# Design review: a minibinder for UPF0102 protein Dpo_7c01680

The starting design was a 91-residue helical minibinder set against UPF0102 protein Dpo_7c01680 from Desulfobacteraceae. Every structure and effect reported here came from prediction, and none was measured.

Target: MTQYRKQLGRSGEQEAVRHLIESGYTIVETNYTTRFAEIDIIAATQDCLVFVEVKARTSLKKGLPKEAVHAAKQHKIIQAARQFLKTQPSTAWRHIRFDVMEIFFEPAQTRINHIPHAFHIG

Starting design: ESLLEEARRALRELVRLIRRHPRQARRQARITARYYPNPAVRAFFAAVARGSSEIRRQMEAVLRELEGASRRSLRKFINFLRSHQRILEAQ

This is the structural model for those sequences.
């Protein structure tokens, strides 16, 4: 991974955190790492715990379709989320949610596409 | 109860929870102190992150800011505070 792509990823996560807080979410953890996966952001809104995958990119490839999270990665993220949930009292959260946040770094402004309920525990 | 009074009560309750969960509260506060839009709220969470004796003073500054807040801003702030309380109570 190039230094450019590493910096892009870090900047995207910072922008996602800012957007979530501005939208009324509270951040629980960032970069929660398990043997299954790393969850970029764990956030909360009311009684809902939200696991967020951040996708950052520049406008170099405008018009690209929204990037889905592949089923294999979804499964790994769900496994990591279940590990986090074991640290929580069973009554703490009435809902869980898996979101994707696409961060587009454009010359005039950063554009954010927050996709709630991007995938589910099947 | 008005949204303003609900927000005030929620903030006072959060301060009580911070005192009961100081390590978790300080950890959570560092992120909020960096990114929260309102400067008074940032200063409050900065005081929490430092474990500062200024927490009560900064709480009073936030309470003053709430007097001018729109209903939408108050609802967002209440939701934020309640989520924060829930995170601390999950300790």
């Amino acid at each position: 991974m190039t230094q450019y792509r590493k910096q892009l990823g870090r900047s995207g996560e910072q922008e996602a955190v800012r957007h979530l807080i501005e939208s009324g979410y509270t951040i629980v953890e960032t970069n929660y790492t398990t043997r299954f996966a790393e969850i970029d952001i764990i956030a909360a809104t009311q009684d809902c715990l939200v696991f967020v995958e951040v996708k950052a990119r520049t406008s170099l490839k405008k018009g690209l379709p929204k990037e889905a999270v592949h089923a294999a990665k979804q499964h790994k993220i769900i496994q990591a989320a279940r590990q986090f949930l074991k640290t929580q009292p069973s009554t703490a959260w009435r809902h869980i949610r898996f979101d994707v946040m696409e961060i587009f770094f454009e010359p005039a402004q950063t554009r954010i596409n927050h996709i709630p309920h991007a995938f589910h525990i099947g | 109860e008005s949204l303003l009074e609900e927000a005030r009560r929620a903030l006072r309750e959060l301060v009580r929870l911070i005192r009961r969960h100081p390590r978790q509260a300080r950890r959570q506060a560092r992120i909020t102190a960096r990114y929260y839009p309102n400067p008074a709220v940032r200063a409050f969470f900065a005081a929490v992150a430092r474990g500062s004796s200024e927490i009560r003073r900064q709480m009073e500054a936030v309470l003053r800011e709430l007097e001018g807040a729109s209903r939408r801003s108050l609802r967002k702030f209440i939701n934020f505070l309640r989520s924060h309380q829930r995170i601390l109570e999950a300790q």

The binder used its second and fifth helices. In helix 2, R27, Q28 and I31 met the target strand running from I27 to E29. Binder Y35, followed by loop residues Y36 and P37, lay against the target helix bearing V17, R18, I21 and E22. Helix 5, from N79 to A90, crossed the target's strand residues T26, V28 and A44 and reached its loops at Q46, D47, P89, A92 and W93.

Mutations always refer to the binder. Each candidate was compared with the parent, the best design up to then, and its mutations were kept only if it did better.

## N79R

Carrying N79R, the binder was predicted to bind like the parent. In helix 5, asparagine had hydrogen-bonded to target Q46. The longer arginine still leaned on Q46 but bonded to the backbone of target S23, apparently an even trade.

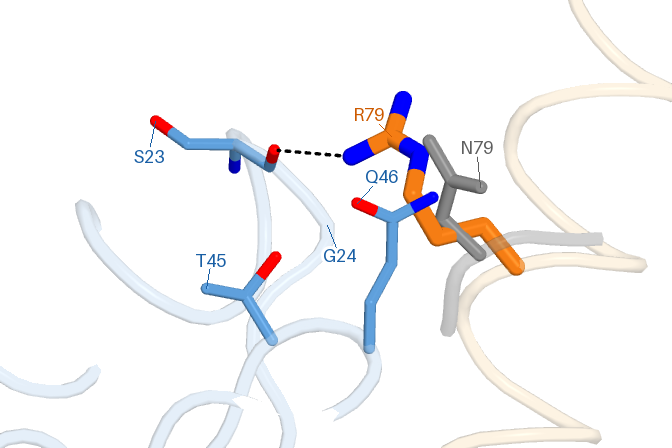
N79R near target S23 and Q46, with the old side chain gray, the new one orange and target residues blue. Each close-up shows one of several predicted models, with close polar atoms joined by dashes; a bond that most other predictions lack is treated as absent in the text.

## S83A

Per the model, S83A probably did not alter affinity. This helix 5 serine had touched target A44 and hydrogen-bonded to the Q46 backbone. Alanine gave up the bond and nestled against target A44 and T45, suggesting that the hydroxyl was dispensable.

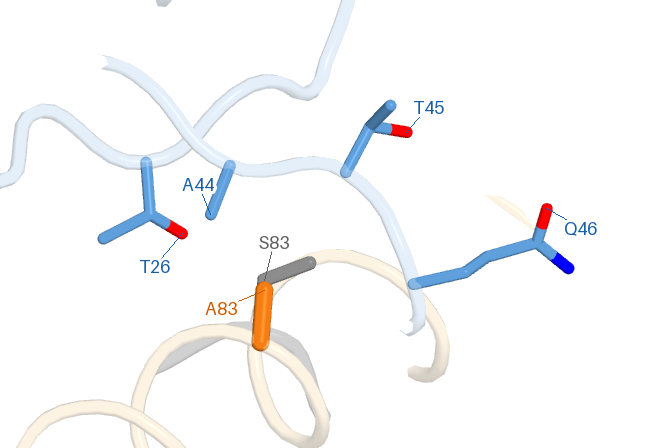
S83A beside target T26, A44, T45 and Q46.

## E1M

With E1M, predicted affinity stayed put. Neither residue made lasting contact with the target from the binder's N-terminus.

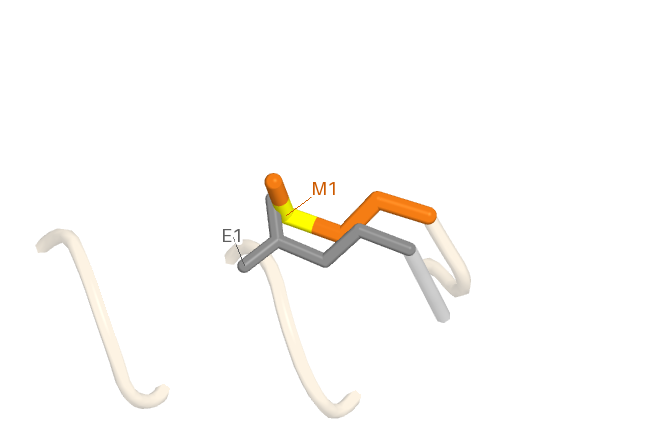
E1M, with no target residue close enough to be drawn.

## K76R

The binder carrying K76R was expected to bind much as the parent did. The helix 5 lysine had only grazed target E22 and G24. Arginine added a hydrogen bond to the E22 backbone, but exposed bonds compete with water and may be worth little.

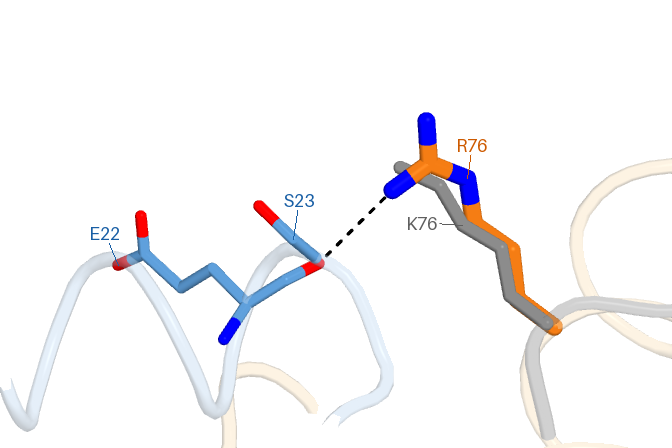
K76R near target E22 and S23.

## Y35Q+R86K

Per the model, Y35Q+R86K probably lowered affinity sharply. The candidate could not be placed reliably, so its contacts were unknown. In the parent, Y35 covered target V17, R18 and I21, while R86 lay against target D47 and W93 and bonded to the backbones of Q46 and A92. Losing either the aromatic ring or arginine's multiple hydrogen-bond donors could have been responsible.

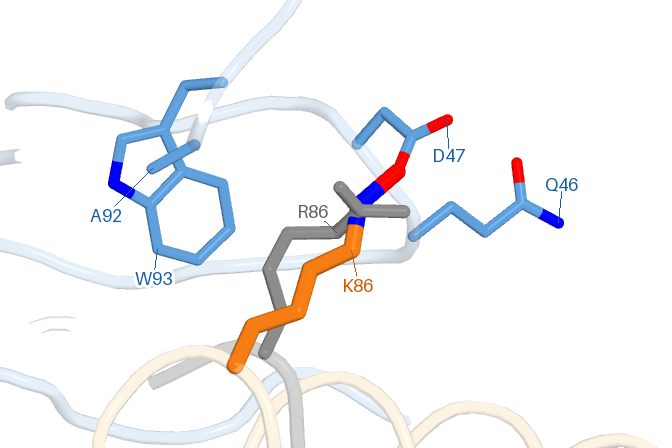
R86K amid target Q46, D47, A92 and W93.

## I31T+F80L

With I31T+F80L, computed affinity held about level. In helix 2, threonine kept isoleucine's contact with target I27 and also touched V17. In helix 5, leucine lost the ring's packing against target T26 but retained the backbone hydrogen bond to it. Neither original side chain seemed essential.

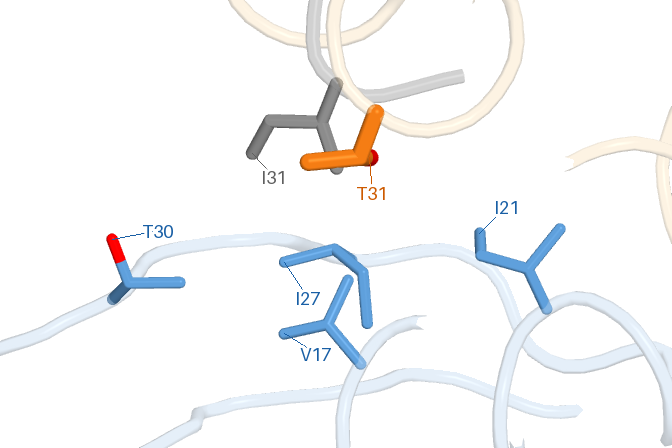
I31T among target V17, I21, I27 and T30.

## Q28R+S83V

Carrying Q28R+S83V, the binder was modelled as binding like the parent. Arginine preserved glutamine's bond to the target V28 backbone and added a salt bridge to E29, though it no longer rested against V28. Valine exchanged serine's hydrogen bond for wider contact with target T26, A44, T45 and Q46. The gains and losses may have cancelled.

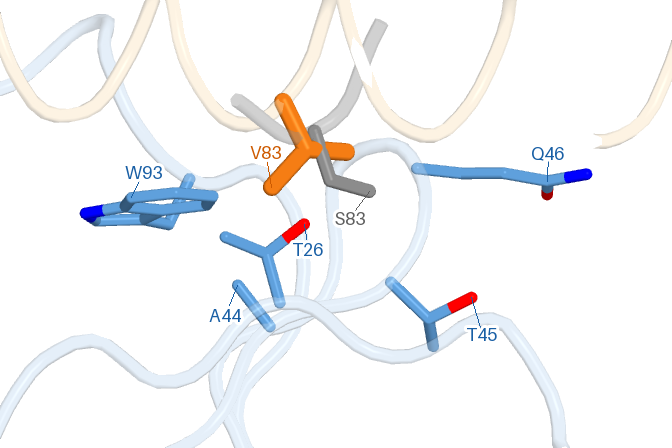
S83V surrounded by target T26, A44, T45, Q46 and W93.

## R34W+A90Q

The model indicated that R34W+A90Q probably reduced affinity by a large margin, and it gave no dependable arrangement of the complex. R34, in helix 2, had merely brushed target Q14, and A90, near the end of helix 5, had rested on target P89. Added bulk at either spot might have interfered, but the cause remained open.

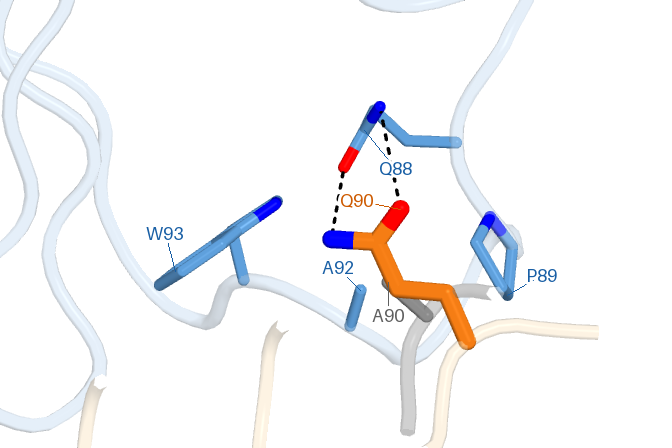
A90Q near target Q88, P89, A92 and W93.

## N79P+A90R

With N79P+A90R, predicted affinity decreased. Arginine reached target A92 as well as P89, but proline lost the contacts with target Q46, and binder F80 no longer lay against target T26. Proline cannot donate a backbone hydrogen bond and may have distorted helix 5, although arginine could also have contributed.

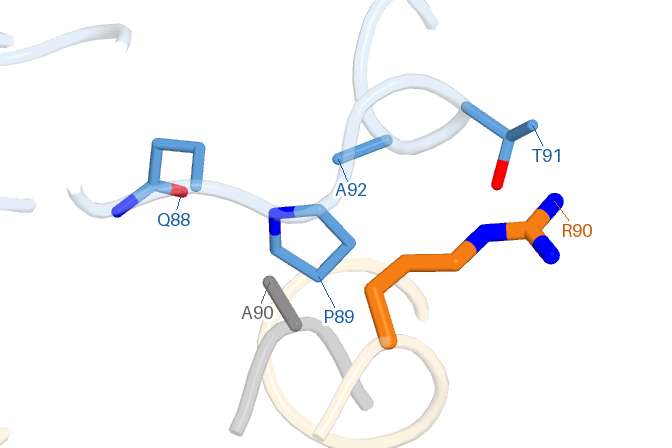
A90R beside target Q88, P89, T91 and A92.

## N79D+A90I

A binder carrying N79D+A90I was expected to match the parent. Aspartate lost target Q46 and only skimmed G24, while isoleucine extended the contact at target P89 to A92 and W93. Position 90 could evidently hold a larger nonpolar group, whose packing may have offset the loss at 79.

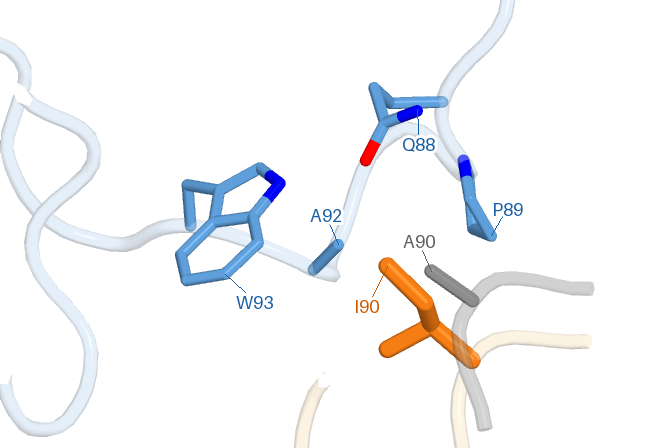
A90I near target Q88, P89, A92 and W93.

## Y36F+S83I

Per the model, Y36F+S83I probably weakened binding. Phenylalanine kept tyrosine's contact with target I21. Isoleucine replaced serine's hydrogen bond with the same contacts valine had made, but binder F80 lost its backbone bond to target T26. The extra bulk may have nudged helix 5 away, though the missing tyrosine hydroxyl could not be excluded.

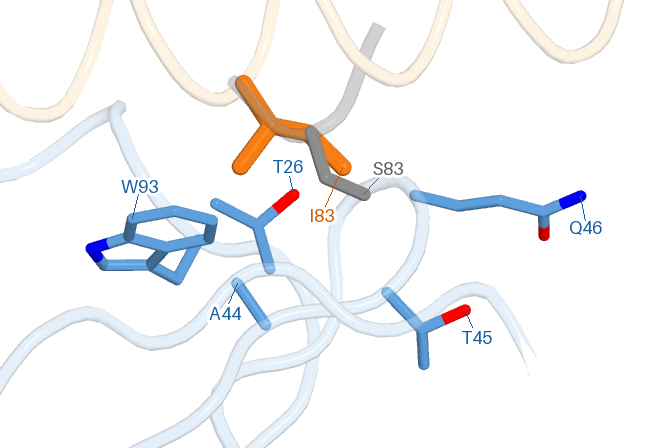
S83I among target T26, A44, T45, Q46 and W93.

## R27Q+I87L

With R27Q+I87L, computed affinity fell. Glutamine lost the salt bridge to target E29. Isoleucine had filled a patch formed by target T26, V28, A44 and W93, of which leucine touched only V28. Binder F80 gained a backbone bond to target G24, while R86 lost its bond to target A92. Leucine's different branching may have fitted poorly, but the lost charge pair was another possible cause.

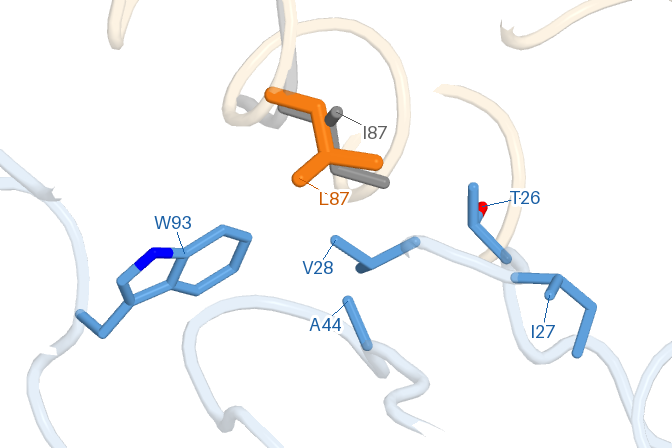
I87L facing target T26, V28, A44 and W93.

## F80Y+A90T

Carrying F80Y+A90T, the binder was predicted to bind worse than the parent. Tyrosine kept the contacts with target T26 and added I21 and Y25. Threonine stayed against target P89 and gained a hydrogen bond to Q88. These added contacts did not explain the decline.

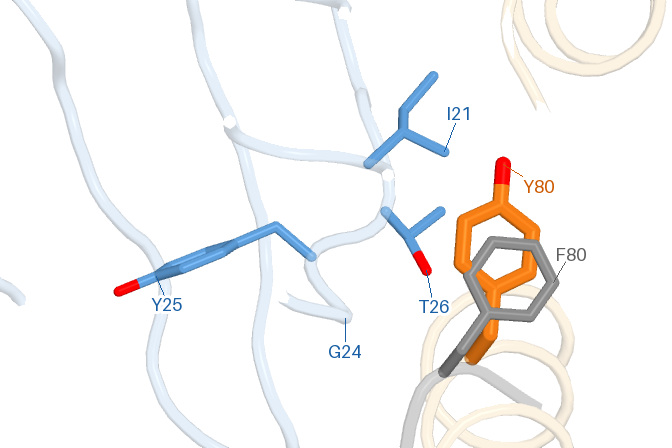
F80Y beside target I21, G24, Y25 and T26.

## I87P+A90P

According to the model, I87P+A90P probably cut affinity severely, and no trustworthy binding geometry emerged. Two prolines likely disrupted the end of helix 5, which had held I87 against target V28 and W93 and A90 against target P89.

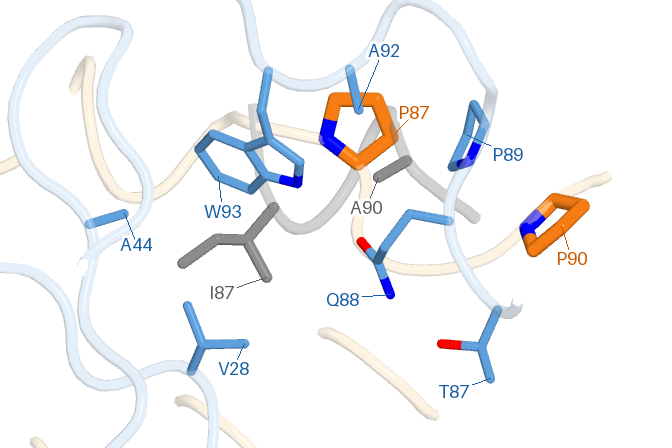
I87P+A90P near target V28, A44, P89 and W93.

## N79R+I87V

With N79R+I87V, predicted affinity increased, and this candidate became the parent. Arginine touched target Q46 without asparagine's hydrogen bond. Valine kept target T26, V28 and W93 but let go of A44. Binder H84 gained a backbone bond to target T26, while F80 and A90 lost their packing against target T26 and P89, respectively. Since N79R alone had been neutral, the smaller, still beta-branched valine may have seated the helix better, but it was never tested alone.

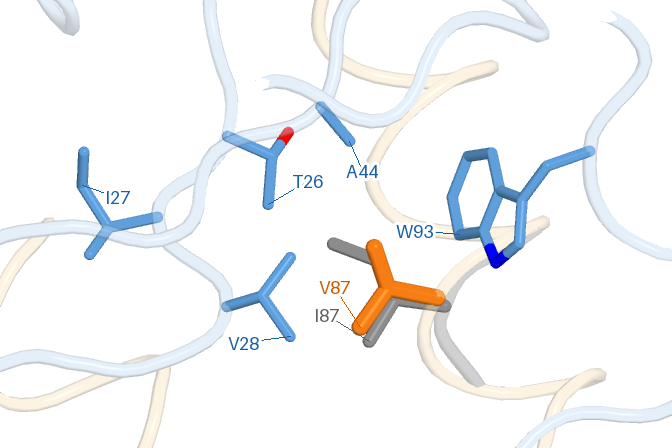
I87V facing target T26, V28, A44 and W93.

## Y35N+V87M

Carrying Y35N+V87M, the binder was expected to bind far worse than the new parent. Asparagine still touched target V17 and I21 but lost R18, and methionine kept target T26 and V28 but lost W93. A new bond from binder R79 to the target S23 backbone did not compensate. Poorer nonpolar coverage at either position was a plausible cause.

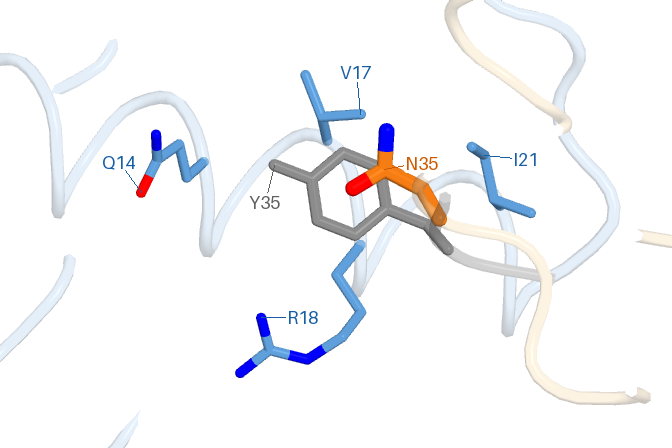
Y35N beside target Q14, V17, R18 and I21.

## R27Y+R79E

Per the model, R27Y+R79E probably left affinity unchanged. Tyrosine gave up the salt bridge to target E29, while glutamate added a hydrogen bond to target Q46. Binder S83 switched its bond from target Q46 to T26. The salt bridge thus looked expendable, which cast more suspicion on leucine in R27Q+I87L.

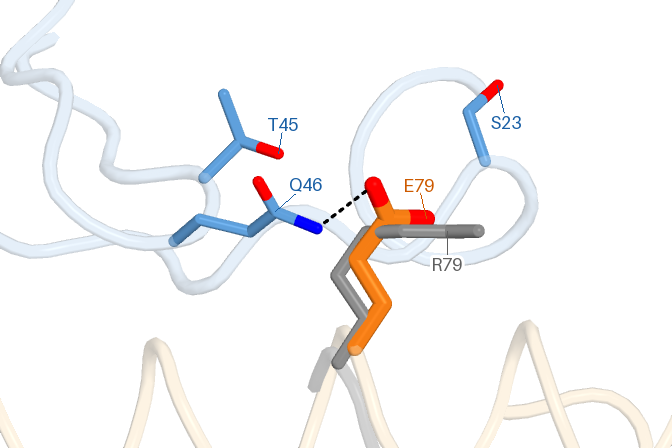
R79E near target S23, T45 and Q46.

## R72E+S83A

With R72E+S83A, computed affinity rose, and both mutations were carried forward. Position 72, in helix 5, had no lasting target contact before or after. Alanine dropped serine's bond to the target Q46 backbone and touched T26 and A44 as well as T45. Binder F80 again lay against target T26, and H84 traded its packing and backbone bond there for a side-chain hydrogen bond. S83A had been neutral in the starting design, so the gain could have reflected the new background, an indirect effect of the charge reversal, or both.

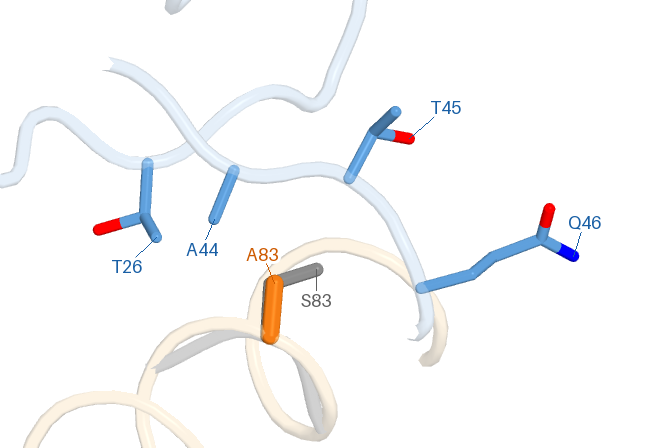
S83A against target T26, A44, T45 and Q46.

## H84S

Carrying H84S, the binder was predicted to bind better than its parent, and the mutation was kept. Both histidine and serine hydrogen-bonded to target T26, so the contacts alone did not explain the gain. Serine may have supplied that bond with less crowding between helix 5 and the target strand.

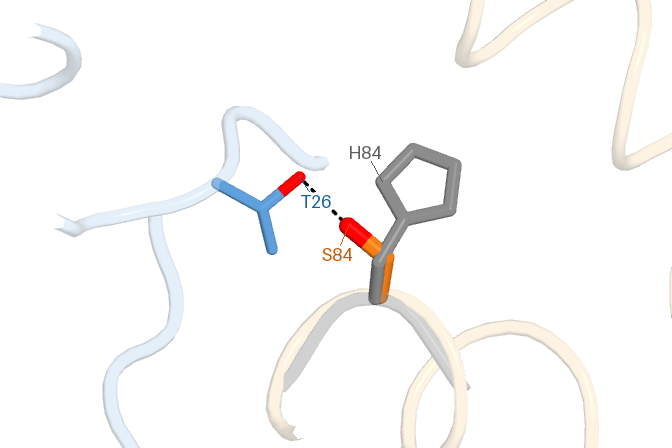
H84S beside target T26.

## The resulting design

The best design carried R72E+N79R+S83A+H84S+I87V, all in helix 5. It was predicted to bind far better than the starting design, with a confidently modelled interface.

Final design: ESLLEEARRALRELVRLIRRHPRQARRQARITARYYPNPAVRAFFAAVARGSSEIRRQMEAVLRELEGASRESLRKFIRFLRASQRVLEAQ

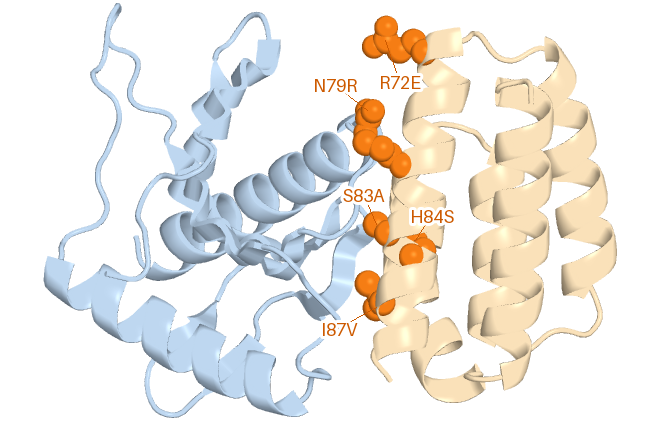
The whole final complex, with the target pale blue, the binder pale orange and side chains that differ from the start shown as orange spheres.

## What this target wants

The predictions favored compact side chains where helix 5 crossed the target's strands: alanine at binder position 83 against target T26, A44 and T45, serine at 84 bonding to T26, and valine at 87 against V28 and W93. Among these, only serine's benefit was isolated.

The predictions also favored retaining binder Y35 over the target helix at V17 and R18, and R86 against target D47 and W93, where it bonded to the backbones of Q46 and A92. Binder I31, Y36, P37 and F80 supplied further packing, and position 90 fared best with a nonpolar residue beside target P89. Positions 27, 28, 31, 76 and 79 accepted some substitutions, and extra peripheral polar contacts brought no clear predicted gain.

The changes to avoid, on the evidence of paired mutations only, were prolines in helix 5, polar amides at 35, lysine at 86, isoleucine at 83, leucine or methionine at 87, and polar side chains at 90.